This site poses a mixed chemical problem: a largely helical patch of leucine, isoleucine, phenylalanine and methionine side chains is interspersed with charged groups. A binder has to cover the greasy surface without leaving those charges stranded.

The target is an AraC family transcriptional regulator from Eubacteriales, possibly a single domain of it: MSLNFAHPRDPVHRQRVLDGESTIDRYLSHQFKTYTGMPLIQFIIKKRLTAARNMIRSGMPAMDACMLCGFNDYSNFHKAFKKEFGKSPKEFRKI

The starting design is an 89-residue minibinder: MSKPFKKFVKKMNAVVDEGVKEGKSKREALEEMKEIIEDFFEKNPEYKREAREILKNPEFPAKTQEAREARKMLKVIKLNISLIEDVLP

Modelled complex:
């Protein structure tokens, strides 16, 4: 883990880069960004849930993992976690 | 979690959410993270010391609350760098 907080040379995933060069391309890019915004929010949530699961598997209490990964409400975290992984957070601890 | 550390965690996790909402670049988001971290270390130098020790010796036992929270801080930083790299332009 690096304390150098800026790695501008790190690889960038270009799936979200809009390549529109024409008026039609810009229109399609705008529609994609609007739709992608909804999946993007879900992508962020799933990545946070995955990080929380890994922390819980390593022995971290589920409440701590919930807060560290950006969830404000344990009840909502519990529901989202169970929906994503099929089991409650506590069922993943020390597998 | 201590009150200062809870506030730090909330600020760190908000960077990506606000960056997406406001259309920020990954460079802008990383700079905001850097400012949050620097401000936290300035106000809480014991956490800076503990984070430095963890990087020197990752297997060093975390026996104080500050050492345990410093390990959690590094996990929060790592998560948010990964999110920034994945989701911001």
């Amino acid at each position: 883990m690096s304390l150098n907080f800026a790695h501008p040379r790190d690889p960038v995933h270009r799936q979200r880069v809009l390549d529109g060069e024409s008026t039609i391309d810009r229109y399609l890019s705008h529609q994609f960004k609007t739709y992608t915004g909804m999946p993007l929010i879900q992508f962020i949530i799933k990545k946070r849930l995955t990080a929380a699961r890994n922390m819980i598997r390593s022995g971290m209490p589920a409440m701590d993992a919930c807060m560290l990964c950006g969830f404000n409400d344990y009840s909502n975290f519990h529901k989202a976690f169970k929906k994503e992984f099929g089991k409650s957070p506590k069922e993943f601890r020390k597998i | 979690m201590s009150k200062p550390f809870k506030k730090f965690v909330k600020k760190m996790n908000a960077v990506v959410d606000e960056g997406v909402k406001e259309g920020k670049s990954k460079r802008e988001a990383l700079e905001e993270m850097k400012e949050i971290i620097e401000d936290f270390f300035e106000k809480n130098p014991e956490y800076k010391r503990e984070a430095r020790e963890i990087l020197k010796n990752p297997e060093f036992p975390a026996k104080t609350q500050e050492a345990r929270e410093a390990r959690k801080m590094l996990k929060v930083i790592k998560l948010n760098i990964s999110l920034i790299e994945d989701v911001l332009p």

All structures and changes in binding here are computed, and none has been confirmed by measurement. Binder helices 1 and 4 face the target. Each trial mutates the reference, meaning the best design so far, and the modelled pose tends to shift along the way.

## Trial 1: K6M

With K6M, predicted binding goes up. The binder's Lys6, in helix 1, lies against target Met67, and Met6 keeps that contact, while binder Met1 now reaches target Leu68. An uncharged, flexible chain plausibly suits a methionine neighbour better than lysine does. This becomes the reference.

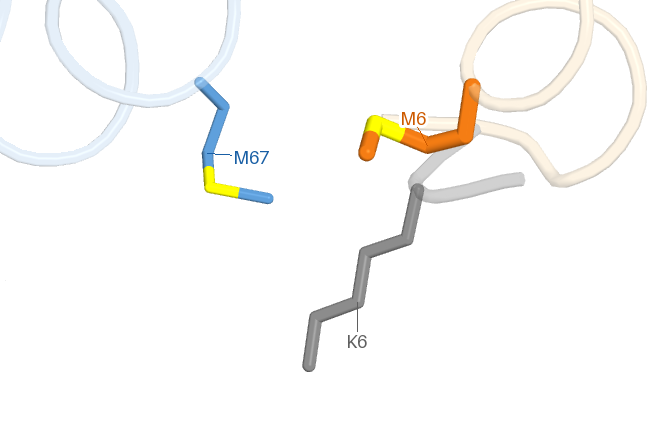
K6M beside target Met67, with the old side chain in gray, the new one in orange and the target in blue. The close-ups each come from a single predicted structure, whose polar contacts are dashed; the text counts only contacts that most of the models share.

## Trial 2: M6L

M6L renders the binder neither more nor less potent in the prediction. Leucine rests on target Met67 just as methionine does, suggesting that hydrophobic bulk matters here more than exact shape. The reference keeps Met6.

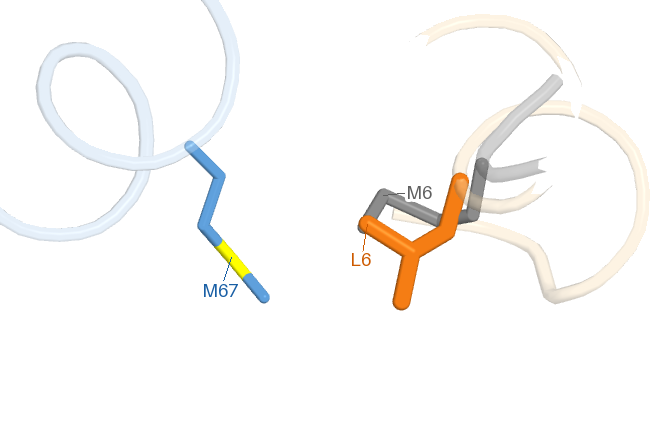
M6L with target Met67.

## Trial 3: M6T+K72R

When M6T+K72R is introduced, the modelled complex is weaker. Binder Thr6 still touches target Met67. In helix 4, Arg72 keeps the lysine's salt bridge to target Asp64 and its contact with Leu68, and adds Met60, which binder Lys75 loses. The smaller, more polar threonine may cover Met67 less well, but either mutation could be responsible. Neither is kept.

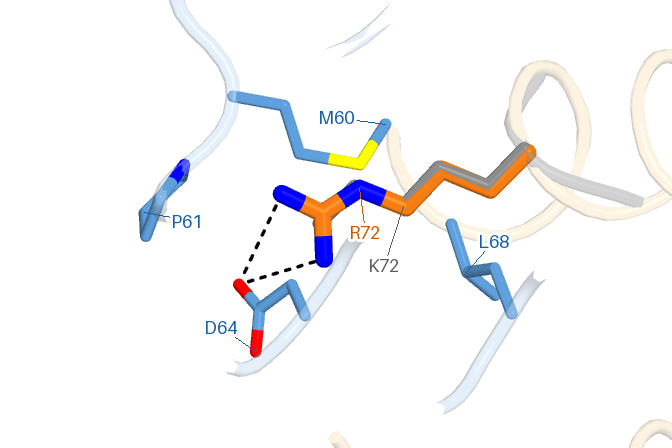
K72R with target Met60, Pro61, Asp64 and Leu68, the old binder overlaid on the new pose.

## Trial 4: I54F+K75L+E85K

The predicted call on I54F+K75L+E85K is that it reduces binding. Binder Lys75, in helix 4, spans target Met55 and Met60; leucine holds only Met55, and binder Lys72 picks up Met60. Binder positions 54 (helix 3) and 85 (helix 4) have no lasting target contact before or after, so the contacts cannot assign the blame. The reference stands.

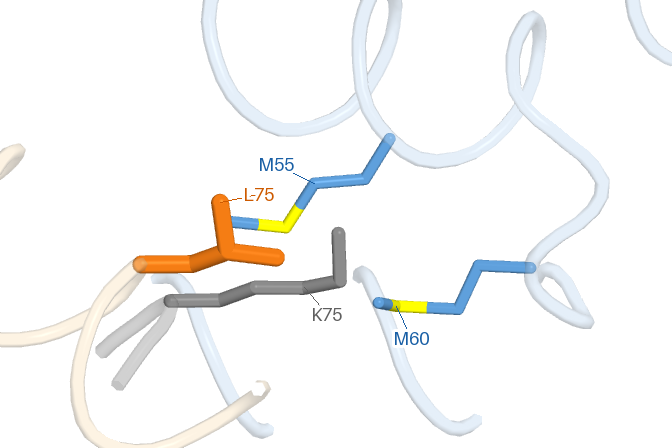
K75L with target Met55 and Met60.

## Trial 5: L30N+L83M+D86T

If L30N+L83M+D86T were made, binding would be expected to suffer badly. In helix 4, binder Met83 keeps the leucine's contacts with target Ile44, Lys47 and Arg48. Thr86 stays against target Phe43 and gains a backbone hydrogen bond to Lys33, but forfeits the aspartate's salt bridge to Lys47. Elsewhere, binder Met1 gains target Asp64 and binder Lys75 loses Met60.

The missing charge pair is a likely cost, though Asn30, off the interface in helix 2, could also unsettle the binder's fold. All three are dropped.

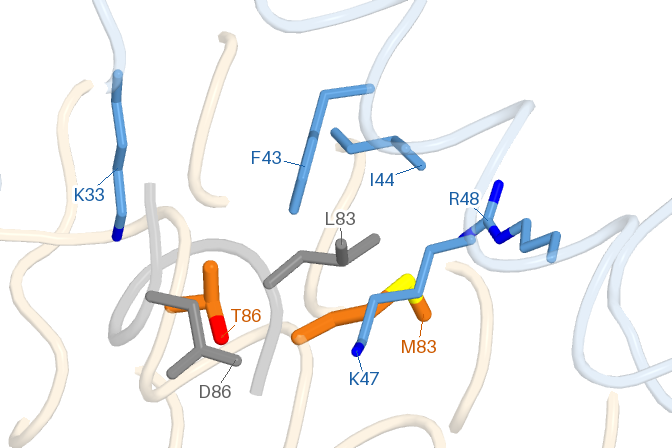
L83M and D86T with target Lys33, Phe43, Ile44, Lys47 and Arg48.

## Trial 6: N13S+E38W+F41D

With N13S+E38W+F41D, computed binding goes down. Binder Asn13, in helix 1, makes a backbone hydrogen bond to target Arg48, bonds to the backbone of Leu68 and sits against Gly70. Serine retains only the Arg48 link, presumably being too short for the rest. Binder Ser82 also loses its hydrogen bond to target Lys47. The two helix 2 mutations make no stable target contact but may contribute. The reference is unchanged.

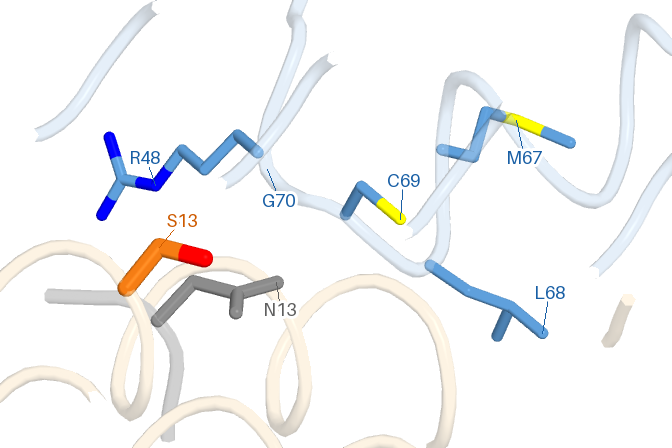
N13S with target Arg48, Met67, Leu68, Cys69 and Gly70.

## Trial 7: L55V+K75F+L88Y

L55V+K75F+L88Y renders the binder far less potent in the prediction, and no reliable pose emerges. In the reference, only binder Lys75 among these positions touches the target, at Met55 and Met60; Leu55 is in helix 3 and Leu88 in a loop. A rigid ring might fit poorly at 75, but without a trustworthy structure that is a guess. Nothing carries forward.

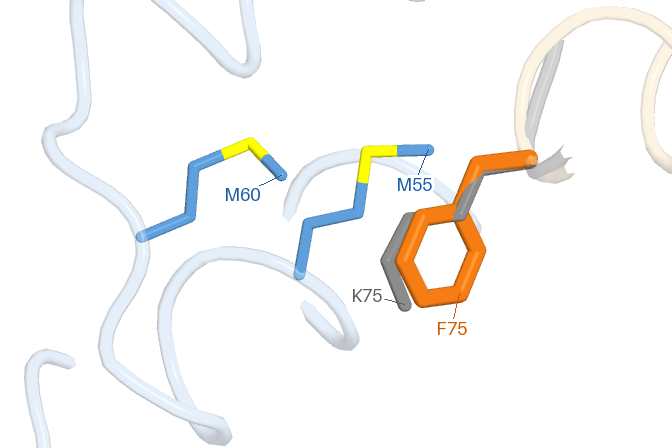
K75F with target Met55 and Met60, the variant overlaid on the earlier design's pose.

## Trial 8: K7E

When K7E is introduced, the predicted complex is weaker. Neither lysine nor glutamate at this helix 1 position has a steady partner on the target, so the contacts do not explain it. The charge reversal might affect the binder's own helix. Lys7 stays.

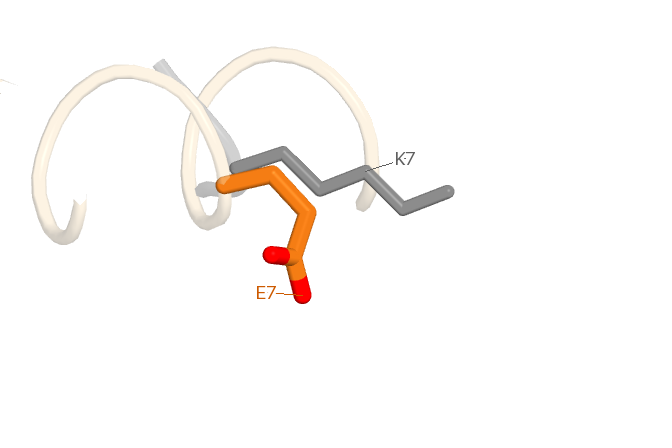
K7E, with no target residue near enough to be drawn.

## Trial 9: F41Y+K75L+I84V

For F41Y+K75L+I84V, the predicted call is greatly enhanced binding. Binder Leu75 again keeps target Met55 and gives up Met60, while Tyr41 (helix 2) and Val84 (helix 4), like their predecessors, make no lasting target contact.

Leucine is a sensible partner for methionine, yet K75L also appears in the unfavorable trial 4. Its companions evidently matter, perhaps through the binder's internal packing, and no single mutation can take the credit. All three enter the reference.

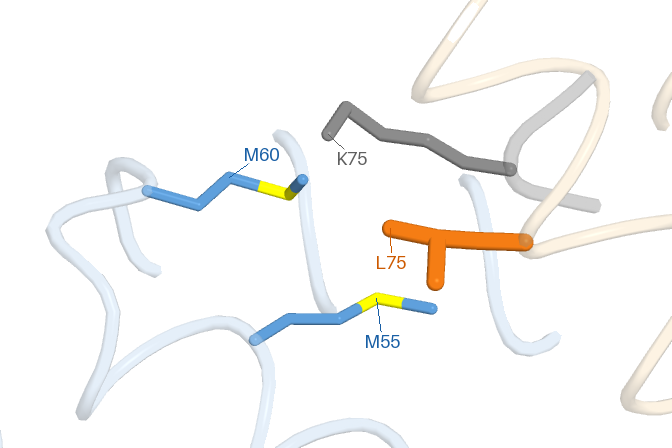
K75L next to target Met55 and Met60.

## Trial 10: S82Q

If S82Q were made, the model says binding would probably be compromised. Binder Ser82, in helix 4, hydrogen-bonds to target Lys47, whereas glutamine finds no stable contact. It can form hydrogen bonds too, but its longer chain probably puts the polar group in the wrong place. Ser82 stays.

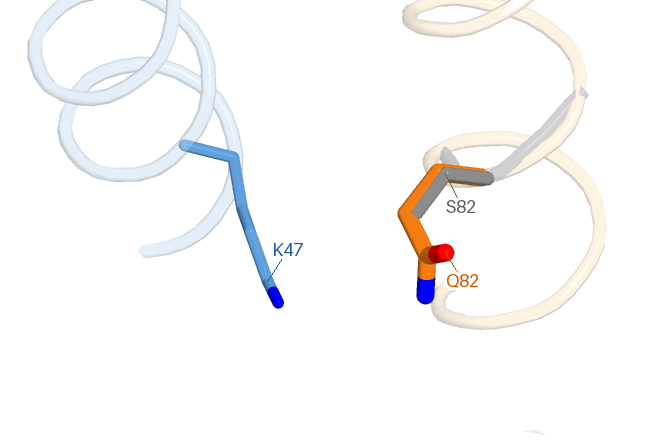
S82Q with target Lys47, the old binder overlaid on the new pose.

## Trial 11: D17S

With D17S, predicted binding drops sharply. Binder Asp17, in helix 1, forms a salt bridge with target Arg48; serine, shorter and neutral, loses touch with the target. As the mutation comes alone, this is good evidence that the charge pair matters in the model. Asp17 stays.

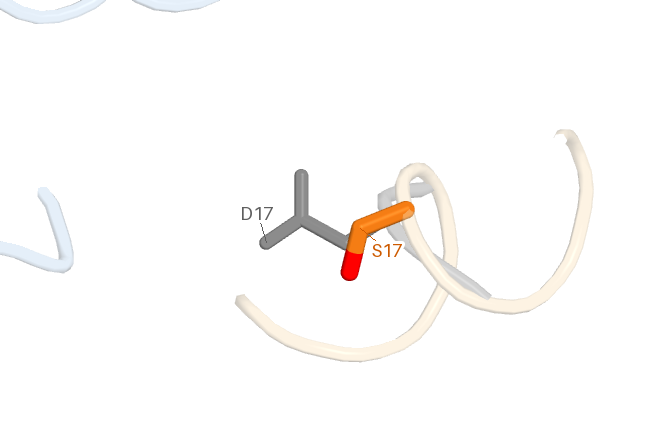
D17S, the old binder overlaid on the new pose, with no target residue near enough to be drawn.

## Trial 12: V9A+S82A

V9A+S82A renders the binder much less potent by prediction. In helix 1, Ala9 loses the valine's contact with target Leu68, and Ala82 has no hydroxyl to offer target Lys47. Both the lost packing and the lost hydrogen bond probably hurt, in unknown proportions. Neither is kept.

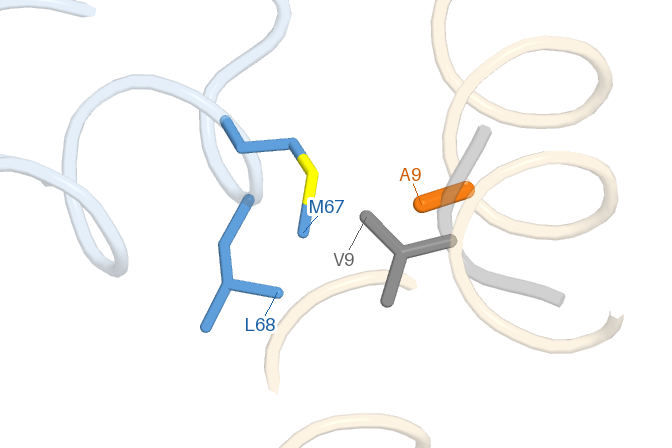
V9A with target Met67 and Leu68.

## Trial 13: M33F+E85I+V87F

When M33F+E85I+V87F is introduced, the computed complex is far weaker. Binder Val87, in helix 4, nestles against target Leu40, Phe43 and Ile44. Phenylalanine keeps these and adds target Lys33 and Lys47; meanwhile binder Val16 gains Ile44 and binder Asp86 loses Phe43.

The ring may crowd a spot suited to valine, although binder Phe33 and Ile85, neither in steady target contact, could share the blame. A wider footprint need not be a better one, and the reference stands.

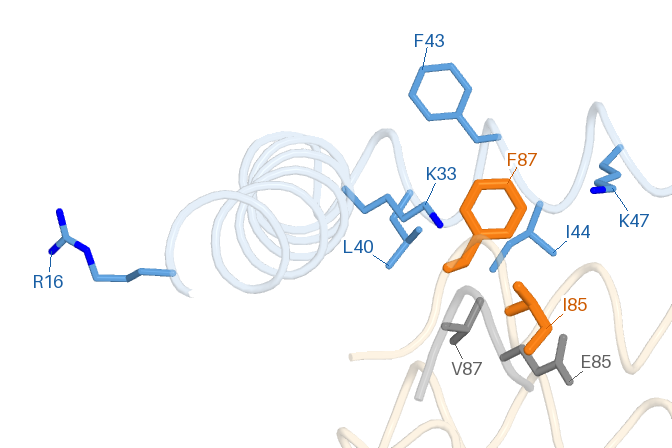
V87F and E85I with target Arg16, Lys33, Leu40, Phe43, Ile44 and Lys47.

## Trial 14: L30P

The predicted call on L30P is strongly reduced binding. Binder position 30 has no stable target contact with either residue. Proline lacks the backbone NH that a helix needs, so distortion of helix 2 is the likely cause. It is dropped.

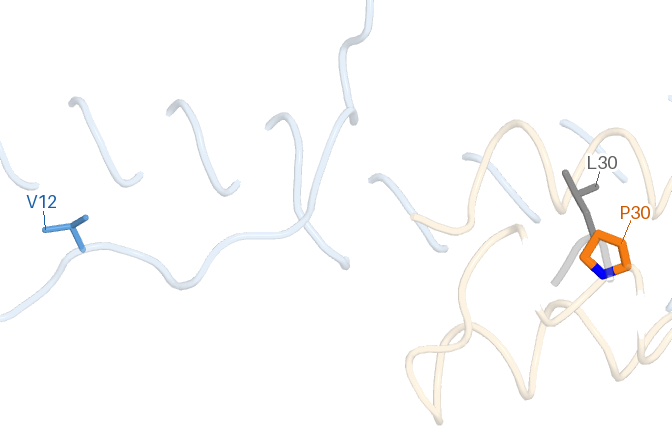
L30P with target Val12.

## Trial 15: L30K+M33L

If L30K+M33L were made, binding would be expected to improve. Neither helix 2 position engages the target before or after, so the contacts offer no explanation. Lysine is more comfortable in a helix than the asparagine or proline tried at 30, and Leu33 may pack well within the binder, but their effects cannot be separated. Both join the reference.

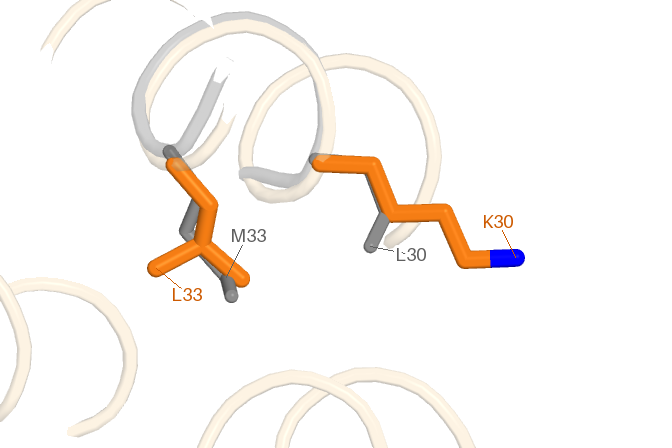
L30K and M33L, the old binder overlaid on the new pose, with no target residue near enough to be drawn.

## Trial 16: V20F+L83Q

With V20F+L83Q, modelled binding goes down. In helix 1, binder Phe20 keeps the valine's contact with target Leu40 and adds Ile41. Binder Gln83 still touches target Ile44 and Lys47 and hydrogen-bonds to the Ile44 backbone, but loses the leucine's contact with Arg48. Binder Val16 gains target Ile44, and binder Asp86 loses Phe43. Burying a polar amide may cost more than its hydrogen bond repays, though the larger Phe20 is also a suspect. Neither is kept.

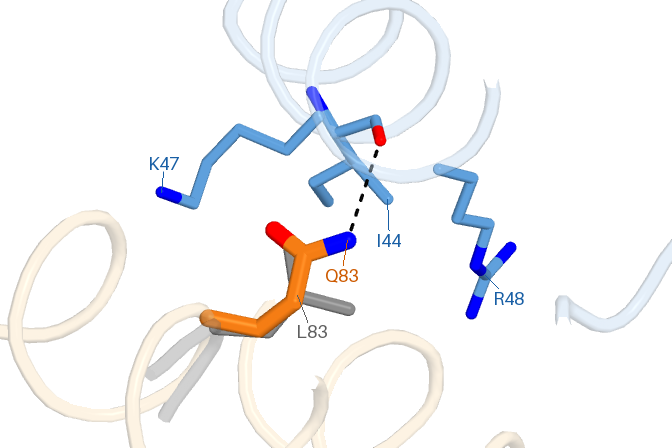
L83Q with target Ile44, Lys47 and Arg48.

## What the target wants

The best design is the trial 15 reference, carrying K6M+L30K+M33L+F41Y+K75L+I84V. It has a confidently modelled interface and is predicted to bind far better than the start.

Its sequence is: MSKPFMKFVKKMNAVVDEGVKEGKSKREAKEELKEIIEDFYEKNPEYKREAREILKNPEFPAKTQEAREARKMLLVIKLNISLVEDVLP

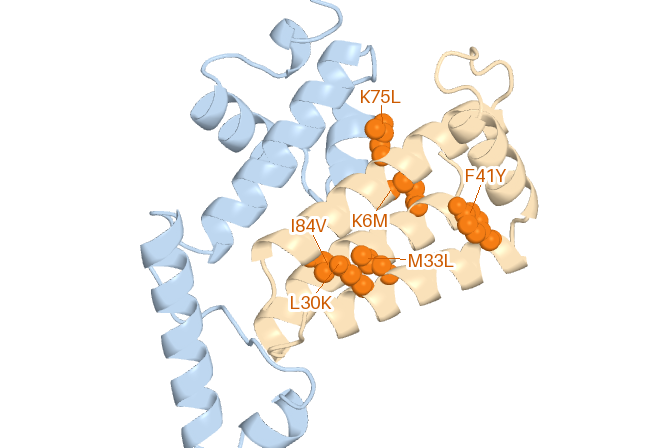
The final complex, with the target in pale blue, the binder in pale orange and side chains that differ from the start as orange spheres.

The predictions favor hydrophobic cover from helices 1 and 4. Binder Met6 (or leucine) meets target Met67, while binder Phe5, Val9 and Val76 surround target Leu68. Binder Leu75 meets target Met55, and binder Leu79 covers target Ala51 and Cys69. Binder Val20, Leu83 and Val87 share the target patch around Leu40, Phe43 and Ile44. Of these, binder positions 5, 76 and 79 are never varied, so their role rests on the structure alone.

The predictions also favor polar partners of matching charge and reach: binder Asp17 for target Arg48, binder Ser82 and Asp86 for target Lys47, binder Lys72 for target Asp64, and binder Asn13 for the backbone of target Leu68. Single mutations support Asp17 and Ser82 most directly.

They argue against removing those partners or putting proline in helix 2 and, less cleanly, against shrinking binder Val9, making position 83 polar or placing phenylalanine at 20, 75 or 87. Residues off the interface also move predicted binding, so the supporting helices deserve the same care.